Side chains at the interface of a nanobody and an AlpA family protein

The starting design is a 125-residue nanobody modelled against an AlpA family phage regulatory protein from Pseudomonadota. Every structure and binding verdict here comes from computation rather than experiment.

Target sequence: MHKSGPDAFLLTIDDVLRMTGYRSRSSIYRLMKRSQIPLPIMVGGGRVRWRSGDIEHWLKSLPTQSYG

Starting design: QVQLQESGGGLVQAGGSLRLSCTTSGFTSSGKGLSWFRQAPGEEREFVGAINWGDGTTWYADSVKGRFTISRDNAKNTFYLQMNSLKTEDTAVYYCAALTGDPDDDYWVPPMLLWGQGTQVTVSS

Folding the sequences together gives this model.
Amino acid sequence: MHKSGPDAFLLTIDDVLRMTGYRSRSSIYRLMKRSQIPLPIMVGGGRVRWRSGDIEHWLKSLPTQSYG
Amino acid sequence: QVQLQESGGGLVQAGGSLRLSCTTSGFTSSGKGLSWFRQAPGEEREFVGAINWGDGTTWYADSVKGRFTISRDNAKNTFYLQMNSLKTEDTAVYYCAALTGDPDDDYWVPPMLLWGQGTQVTVSS
Repeated sequence: MHKSGPDAFLLTIDDVLRMTGYRSRSSIYRLMKRSQIPLPIMVGGGRVRWRSGDIEHWLKSLPTQSYG
Repeated sequence: QVQLQESGGGLVQAGGSLRLSCTTSGFTSSGKGLSWFRQAPGEEREFVGAINWGDGTTWYADSVKGRFTISRDNAKNTFYLQMNSLKTEDTAVYYCAALTGDPDDDYWVPPMLLWGQGTQVTVSS
């Protein structure tokens, strides 16, 4: 039984959905295709993960939308 | 258009609690997620946590996990940051921010953040 601890710095796509609020994995894939989200790293088995610091930095660094 | 307004900041003793509100109005097609950030004097803005608009699931930075809770009240178009067990290092201006742009919408809008004005939280020892 592996230890139950705080998430490491590696996020699954579902973790990214929780942090961003996007509804579907396809949203993340479309953002990746447009180079609009940090690229994940490959972990064994063809799986991808995101570093939590990269996603947090990306969020705070997004362009500011003007009130219109 | 989405507009964000924080409220509920103030002075509180360490160990105390405070609830911040973020009222949203003029919501567009991009109701994705609401995040809270904070910025202490001389520091960069720091991610605090987020809530997914659709299913209400949340994510928290390690520094606040277990002490802070994000929730929403759809009837009032308001999101809350409940802060418990406050520490002096929680002193900061707190901002809510909405992630706009929905890759799944009929028209593409790049991801951007819409920021609130900020509300000061001061935790005294």

Numbering runs sequentially along each chain, without an antibody scheme. In the binder's CDR2 loop, Asn52 hydrogen-bonds to the target backbone at Leu17, Gly21 and Tyr22, while Trp59 lies against target Leu11, Asp15 and Met19. In CDR3, Asp104 forms a salt bridge with target Arg30, Trp108 and Pro111 cover target Leu31, and Leu113 pairs its backbone with that of target Pro63 and Gln65. The framework takes part too, with Phe37, Glu44 and Arg45 gathered around target Lys60. Each variant mutates the running best, initially this design.

The first variant changes asparagine 52 to glycine, tryptophan 59 to tyrosine and leucine 113 to aspartate. For binding to the target, the combination is predicted to be very harmful. No reliable pose emerges, so the explanation is an inference: glycine removes a hydrogen-bonding amide, tyrosine offers a smaller ring, and aspartate puts charge beside the hydrophobic target Leu62.

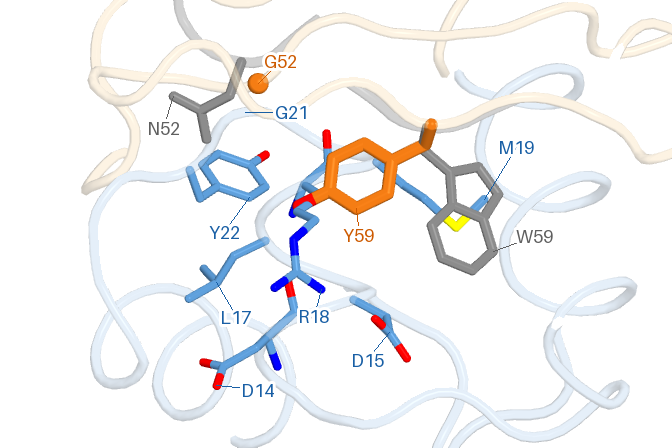
Tryptophan 59 to tyrosine and asparagine 52 to glycine are overlaid on the earlier pose, with old side chains gray, new ones orange, and target residues including Leu17, Met19 and Tyr22 blue. Throughout, dashed lines are the polar contacts of just the one model drawn; only those that persist from model to model count as bonds in the text.

The aspartate 104 to asparagine variant shows essentially unchanged predicted binding and is not kept. Aspartate hydrogen-bonds to target Ser24 and Ser27 and pairs with Arg30. The neutral amide instead bonds to target Ser26 and Arg30, and binder Pro103 gains a backbone hydrogen bond to that arginine. One polar network seems to substitute for another.

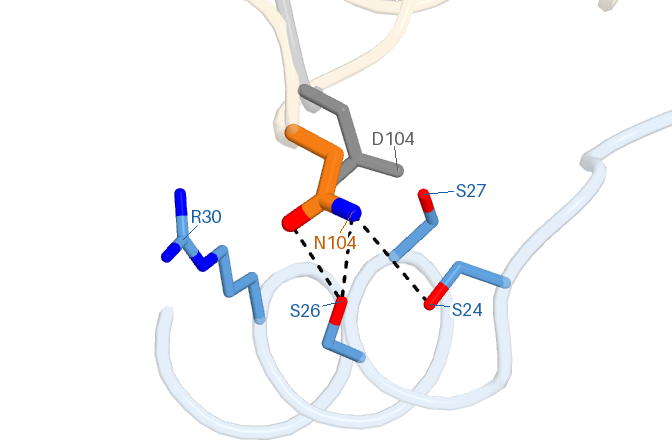
Aspartate 104 to asparagine is shown with target Ser24, Ser26, Ser27 and Arg30.

With threonine 100 to serine, the computed interface is likely worse than that of the running best. Threonine both hydrogen-bonds to target Gln65 and rests against it. Serine keeps the hydroxyl but lacks the methyl group, which may help packing or steady the loop, although the variant's pose is too uncertain to tell.

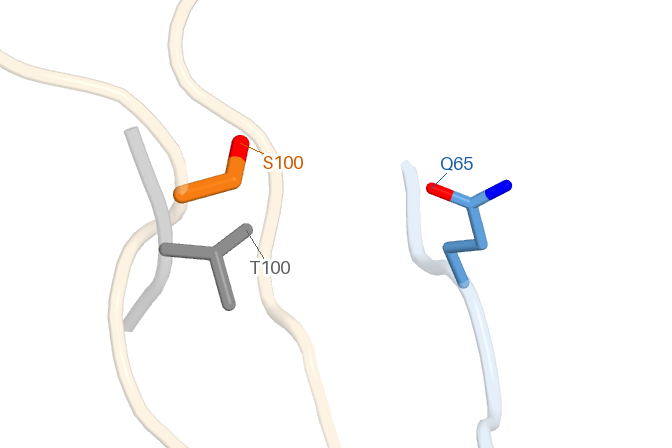
Threonine 100 to serine is shown beside target Gln65.

Changing asparagine 52 to glutamine, tryptophan 108 to glutamate and proline 111 to leucine gives a binder predicted to be looser than the running best. Its placement is unresolved. Glutamine may overreach the target backbone, while the other mutations remove two rings that cover target Leu31 and Gln36.

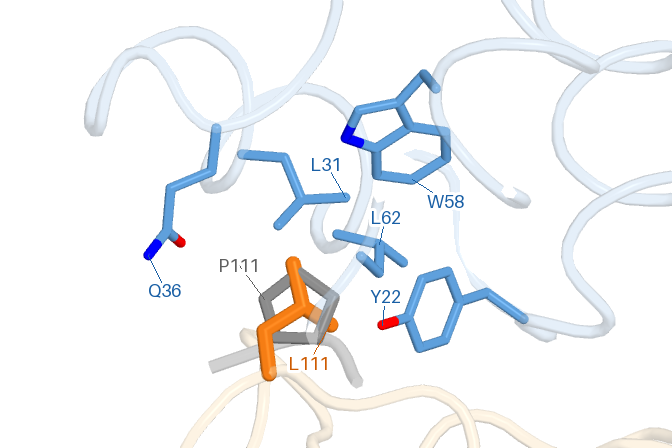
Proline 111 to leucine is shown among target Leu31, Gln36, Trp58 and Leu62.

For binding, the combination of asparagine 52 to methionine, proline 103 to aspartate and leucine 113 to phenylalanine is predicted to be very harmful. Methionine cannot reproduce the amide's hydrogen bonds to the target backbone. With three mutations and no dependable pose, however, the loss cannot be assigned to any one.

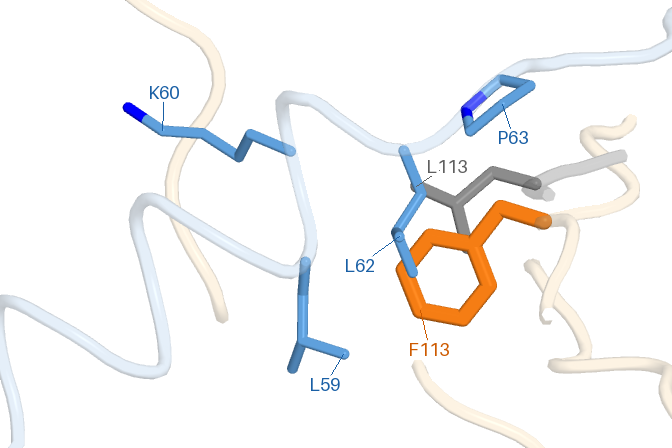
Leucine 113 to phenylalanine appears with target Leu59, Lys60, Leu62 and Pro63.

The variant with glycine 101 to tyrosine, aspartate 104 to tyrosine and methionine 112 to isoleucine shows much poorer predicted binding. It cannot be placed with confidence. Glycine only grazes target Tyr22, and aspartate sits among polar groups, so two large rings may crowd the loop. Branched isoleucine may also fit less well against target Pro63 and Gln65.

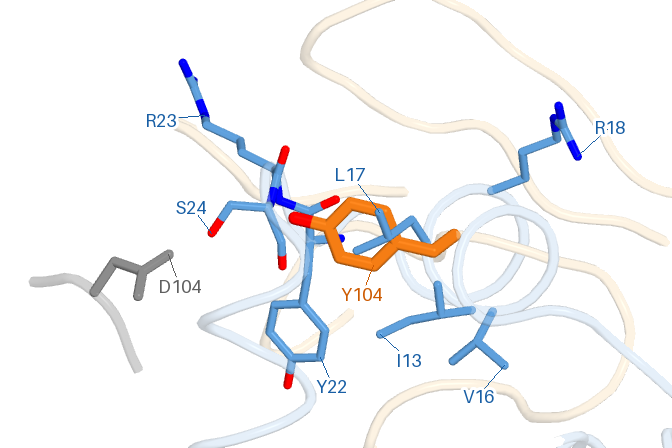
Aspartate 104 to tyrosine is overlaid on the earlier pose, with target Tyr22, Arg23 and Ser24.

With leucine 99 to histidine, tryptophan 108 to tyrosine and methionine 112 to tyrosine, the modelled interface is likely worse than the running best's. All three original residues provide packing, leucine against target Thr20 and Tyr22. More polar, differently shaped replacements plausibly fit less closely, but their contacts are uncertain.

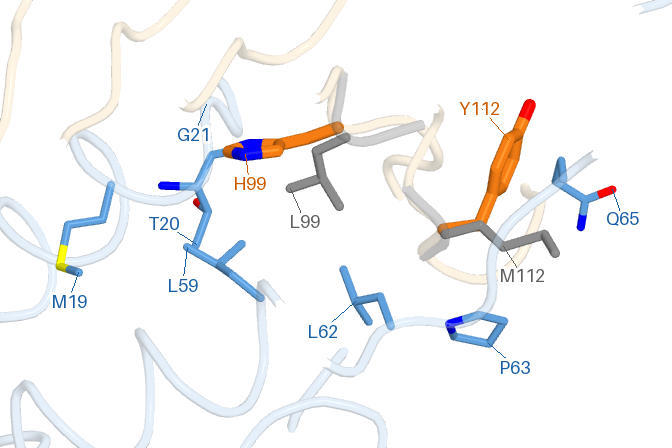
Leucine 99 to histidine and methionine 112 to tyrosine appear with target Thr20, Pro63 and Gln65.

Threonine 100 to asparagine is expected to give a looser binder than the running best. No trustworthy pose shows whether the amide reaches target Gln65. Since serine also falls short, hydrogen-bonding ability alone seems insufficient here, and threonine's branched shape may matter.

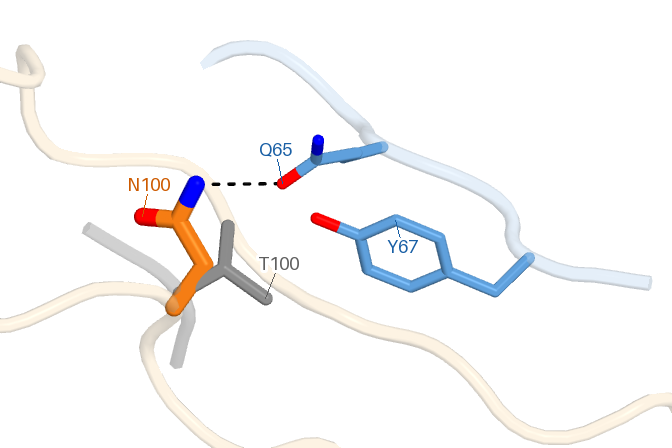
Threonine 100 to asparagine is shown with target Gln65 and Tyr67.

Mutating lysine 32 to asparagine, leucine 99 to tryptophan and methionine 112 to valine is predicted to harm binding greatly. The lysine and leucine both lean on target Tyr22. Tryptophan may be too bulky there, and the other replacements too short, though no firm pose supports this reading.

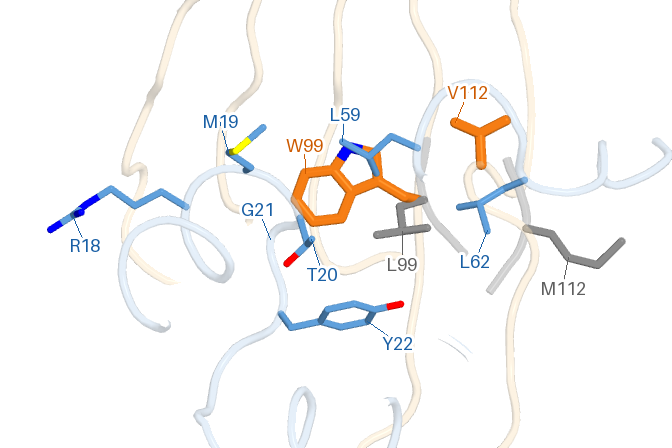
Leucine 99 to tryptophan and methionine 112 to valine are overlaid on the earlier pose, with target Thr20, Tyr22 and Leu62.

The variant with glycine 31 to alanine, tryptophan 53 to valine and threonine 57 to serine shows better predicted binding and becomes the running best. The contacts do not explain why. Neither Ala31 nor Val53 touches the target steadily, and Ser57 meets target Arg18 as threonine does. Elsewhere, binder Trp115 gains contact with target Lys60, while several contacts with target Tyr67 disappear.

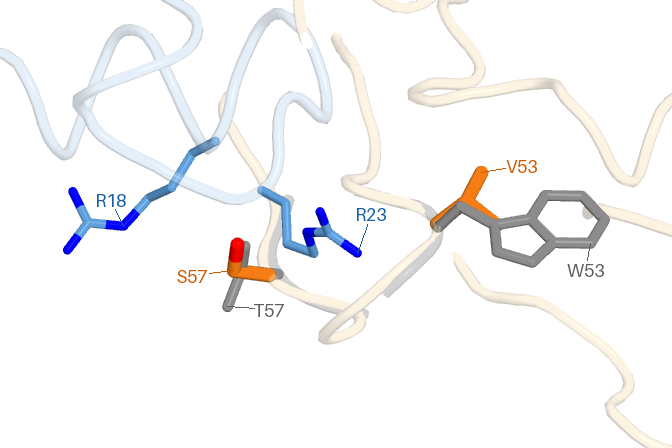
Threonine 57 to serine and tryptophan 53 to valine appear with target Arg18 and Arg23.

With proline 103 to aspartate alone, the computed interface is likely better than that of the running best, and the mutation is carried forward. Aspartate gives up proline's contact with target Leu31 but stays against Tyr22 and Ser27. It adds a hydrogen bond to target Ser27, plus a salt bridge and a backbone hydrogen bond to Arg30. Binder Asp104 loses its own bonds to those residues, suggesting that position 103 places a carboxylate better. Binder Asp105 and Trp108 also close in on the arginine. A useful mutation can thus hide within a losing combination, as this one does earlier.

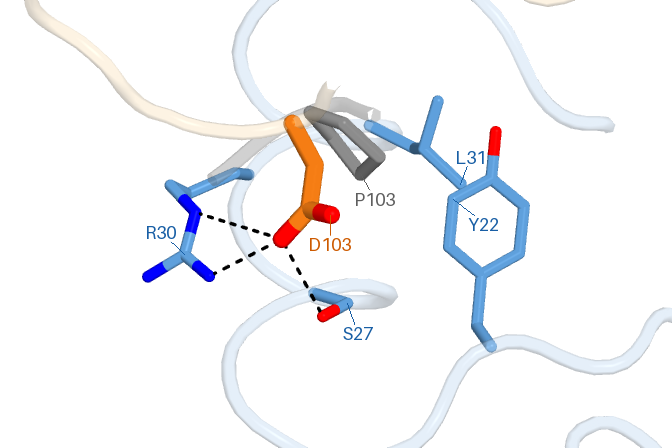
Proline 103 to aspartate is shown with target Tyr22, Ser27, Arg30 and Leu31.

Changing lysine 32 to asparagine, threonine 58 to aspartate and methionine 112 to glutamine yields a binder predicted to be far looser. Removing lysine's positive charge near target Arg23 looks helpful, and the mutated positions keep their packing partners. The cost may be indirect, since binder Asp105 and Trp108 come away from target Arg30, and the tryptophan loses a hydrogen bond to target Gln36.

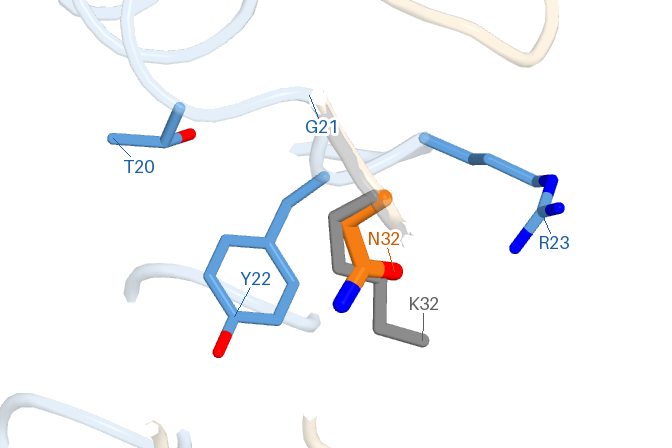
Lysine 32 to asparagine appears with target Gly21, Tyr22 and Arg23.

For binding, the set of glycine 33 to valine, tryptophan 59 to tyrosine and tryptophan 108 to asparagine is predicted to be very harmful. Valine gains contact with target Thr20, but tyrosine no longer reaches target Asp15 or Arg18. Asparagine retains only target Arg34, abandoning Arg30, Leu31 and Gln36. Broad indole rings apparently cover these surfaces better than smaller side chains do.

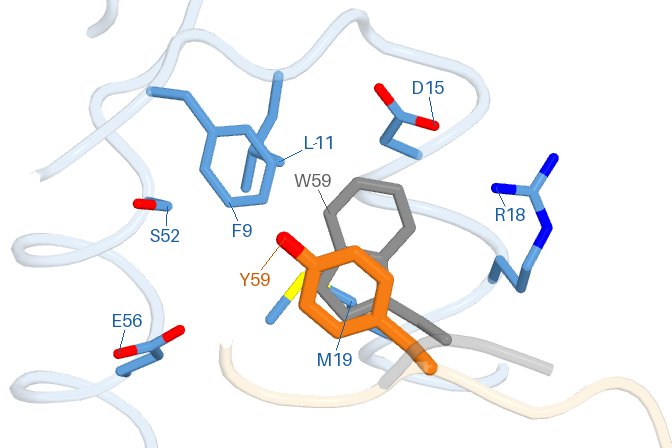
Tryptophan 59 to tyrosine is shown with target Leu11, Asp15, Arg18 and Met19.

The variant with alanine 50 to isoleucine, threonine 100 to serine and leucine 114 to asparagine shows much poorer computed binding. Target Gln65 loses threonine's hydrogen bond and most of the contact that leucine supplies. Isoleucine still meets target Met19, but its bulk may displace neighbours, as binder Asn52 and Leu99 both lose interactions with target Tyr22.

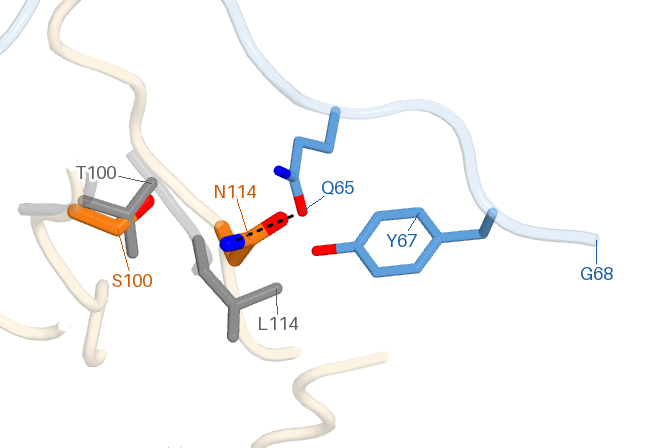
Leucine 114 to asparagine and threonine 100 to serine appear with target Gln65 and Tyr67.

With isoleucine 51 to glutamate, glycine 54 to tyrosine and aspartate 105 to tyrosine, the predicted interface is likely worse than the running best's. Position 51 remains peripheral, and Tyr54 gains packing against target Arg23. Tyr105, however, forfeits a salt bridge to target Arg34 and only brushes Arg30, while binder Trp108 also loses interactions. These losses may outweigh the gain.

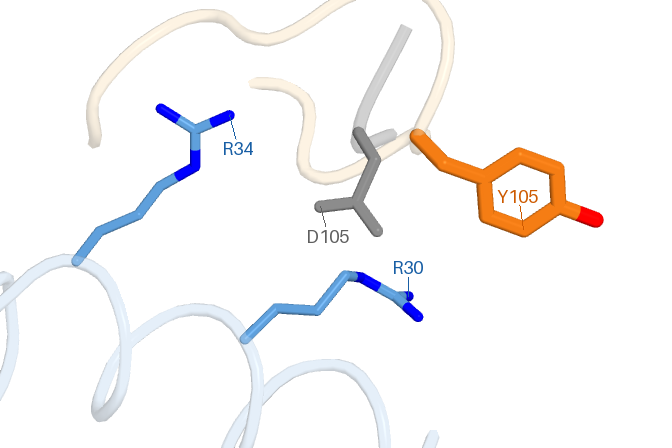
Aspartate 105 to tyrosine is shown with target Arg30 and Arg34.

Changing alanine 31 to isoleucine, aspartate 105 to proline and leucine 113 to phenylalanine gives a binder predicted to be tighter, and all three are kept. Phenylalanine spans target Leu59 as well as Leu62, and binder Met112 and Leu114 settle against target Thr64. Proline stays against target Arg30 and may stiffen the loop. Several polar links vanish, including position 31's backbone bond to target Arg23, the salt bridge to target Arg34, and the bonds from positions 100 and 113 to target Gln65. Better packing plausibly compensates, although no single mutation can take the credit.

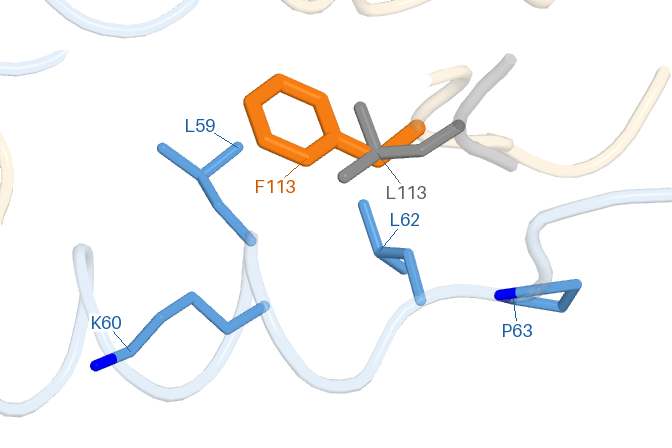
Leucine 113 to phenylalanine is shown beside target Leu59, Lys60, Leu62 and Pro63.

Mutating asparagine 52 to tryptophan, tryptophan 108 to aspartate and proline 111 to methionine is predicted to be very harmful to binding. No credible pose results. An indole probably cannot fit where the small amide meets the target backbone, and the other mutations again remove the rings over target Leu31.

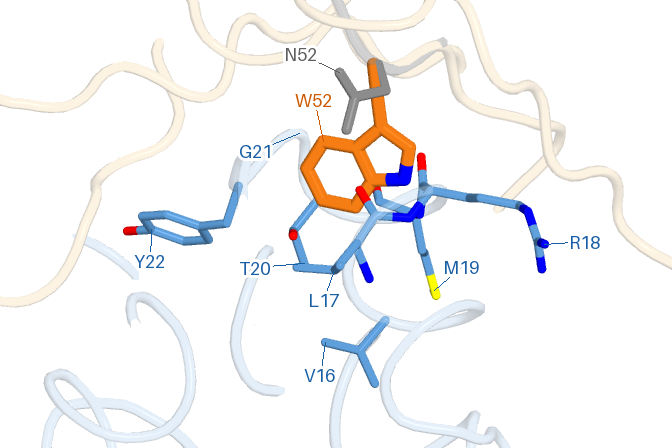
Asparagine 52 to tryptophan is overlaid on the earlier pose, with target Leu17, Gly21 and Tyr22.

The overall best design carries Ile31, Val53, Ser57, Asp103, Pro105 and Phe113. It is predicted to bind far better than the start, and its interface is modelled with confidence.

Final design: QVQLQESGGGLVQAGGSLRLSCTTSGFTSSIKGLSWFRQAPGEEREFVGAINVGDGSTWYADSVKGRFTISRDNAKNTFYLQMNSLKTEDTAVYYCAALTGDDDPDYWVPPMFLWGQGTQVTVSS

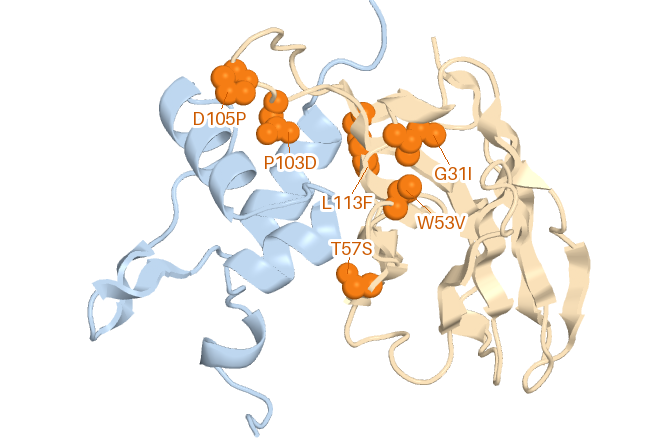
The final complex shows the target in pale blue, the binder in pale orange, and side chains that differ from the start as orange spheres.

The predictions favor a binder that combines broad packing with a few well-placed polar groups. The clearest single gain is aspartate at position 103, facing target Ser27 and Arg30. Position 52 appears to suit a small amide that bonds to the target backbone, and positions 59 and 108 suit tryptophans covering the surfaces around target Met19 and Leu31. Every variant replacing one of these three ranks lower, though always alongside other mutations.

Around them, the favored binder has Leu99 against target Tyr22 and a nonpolar run of Pro111, Met112, Phe113 and Leu114 along the target stretch from Leu59 to Gln65. Its framework supplies Phe47 against target Met19 and Glu44 opposite target Lys60. Threonine is preferred at position 100, perhaps for its shape, since its hydrogen bond does not persist. The predictions discourage shrinking the interface tryptophans, making the nonpolar contacts polar, and adding bulky rings at binder positions 52, 99, 101, 104 or 105.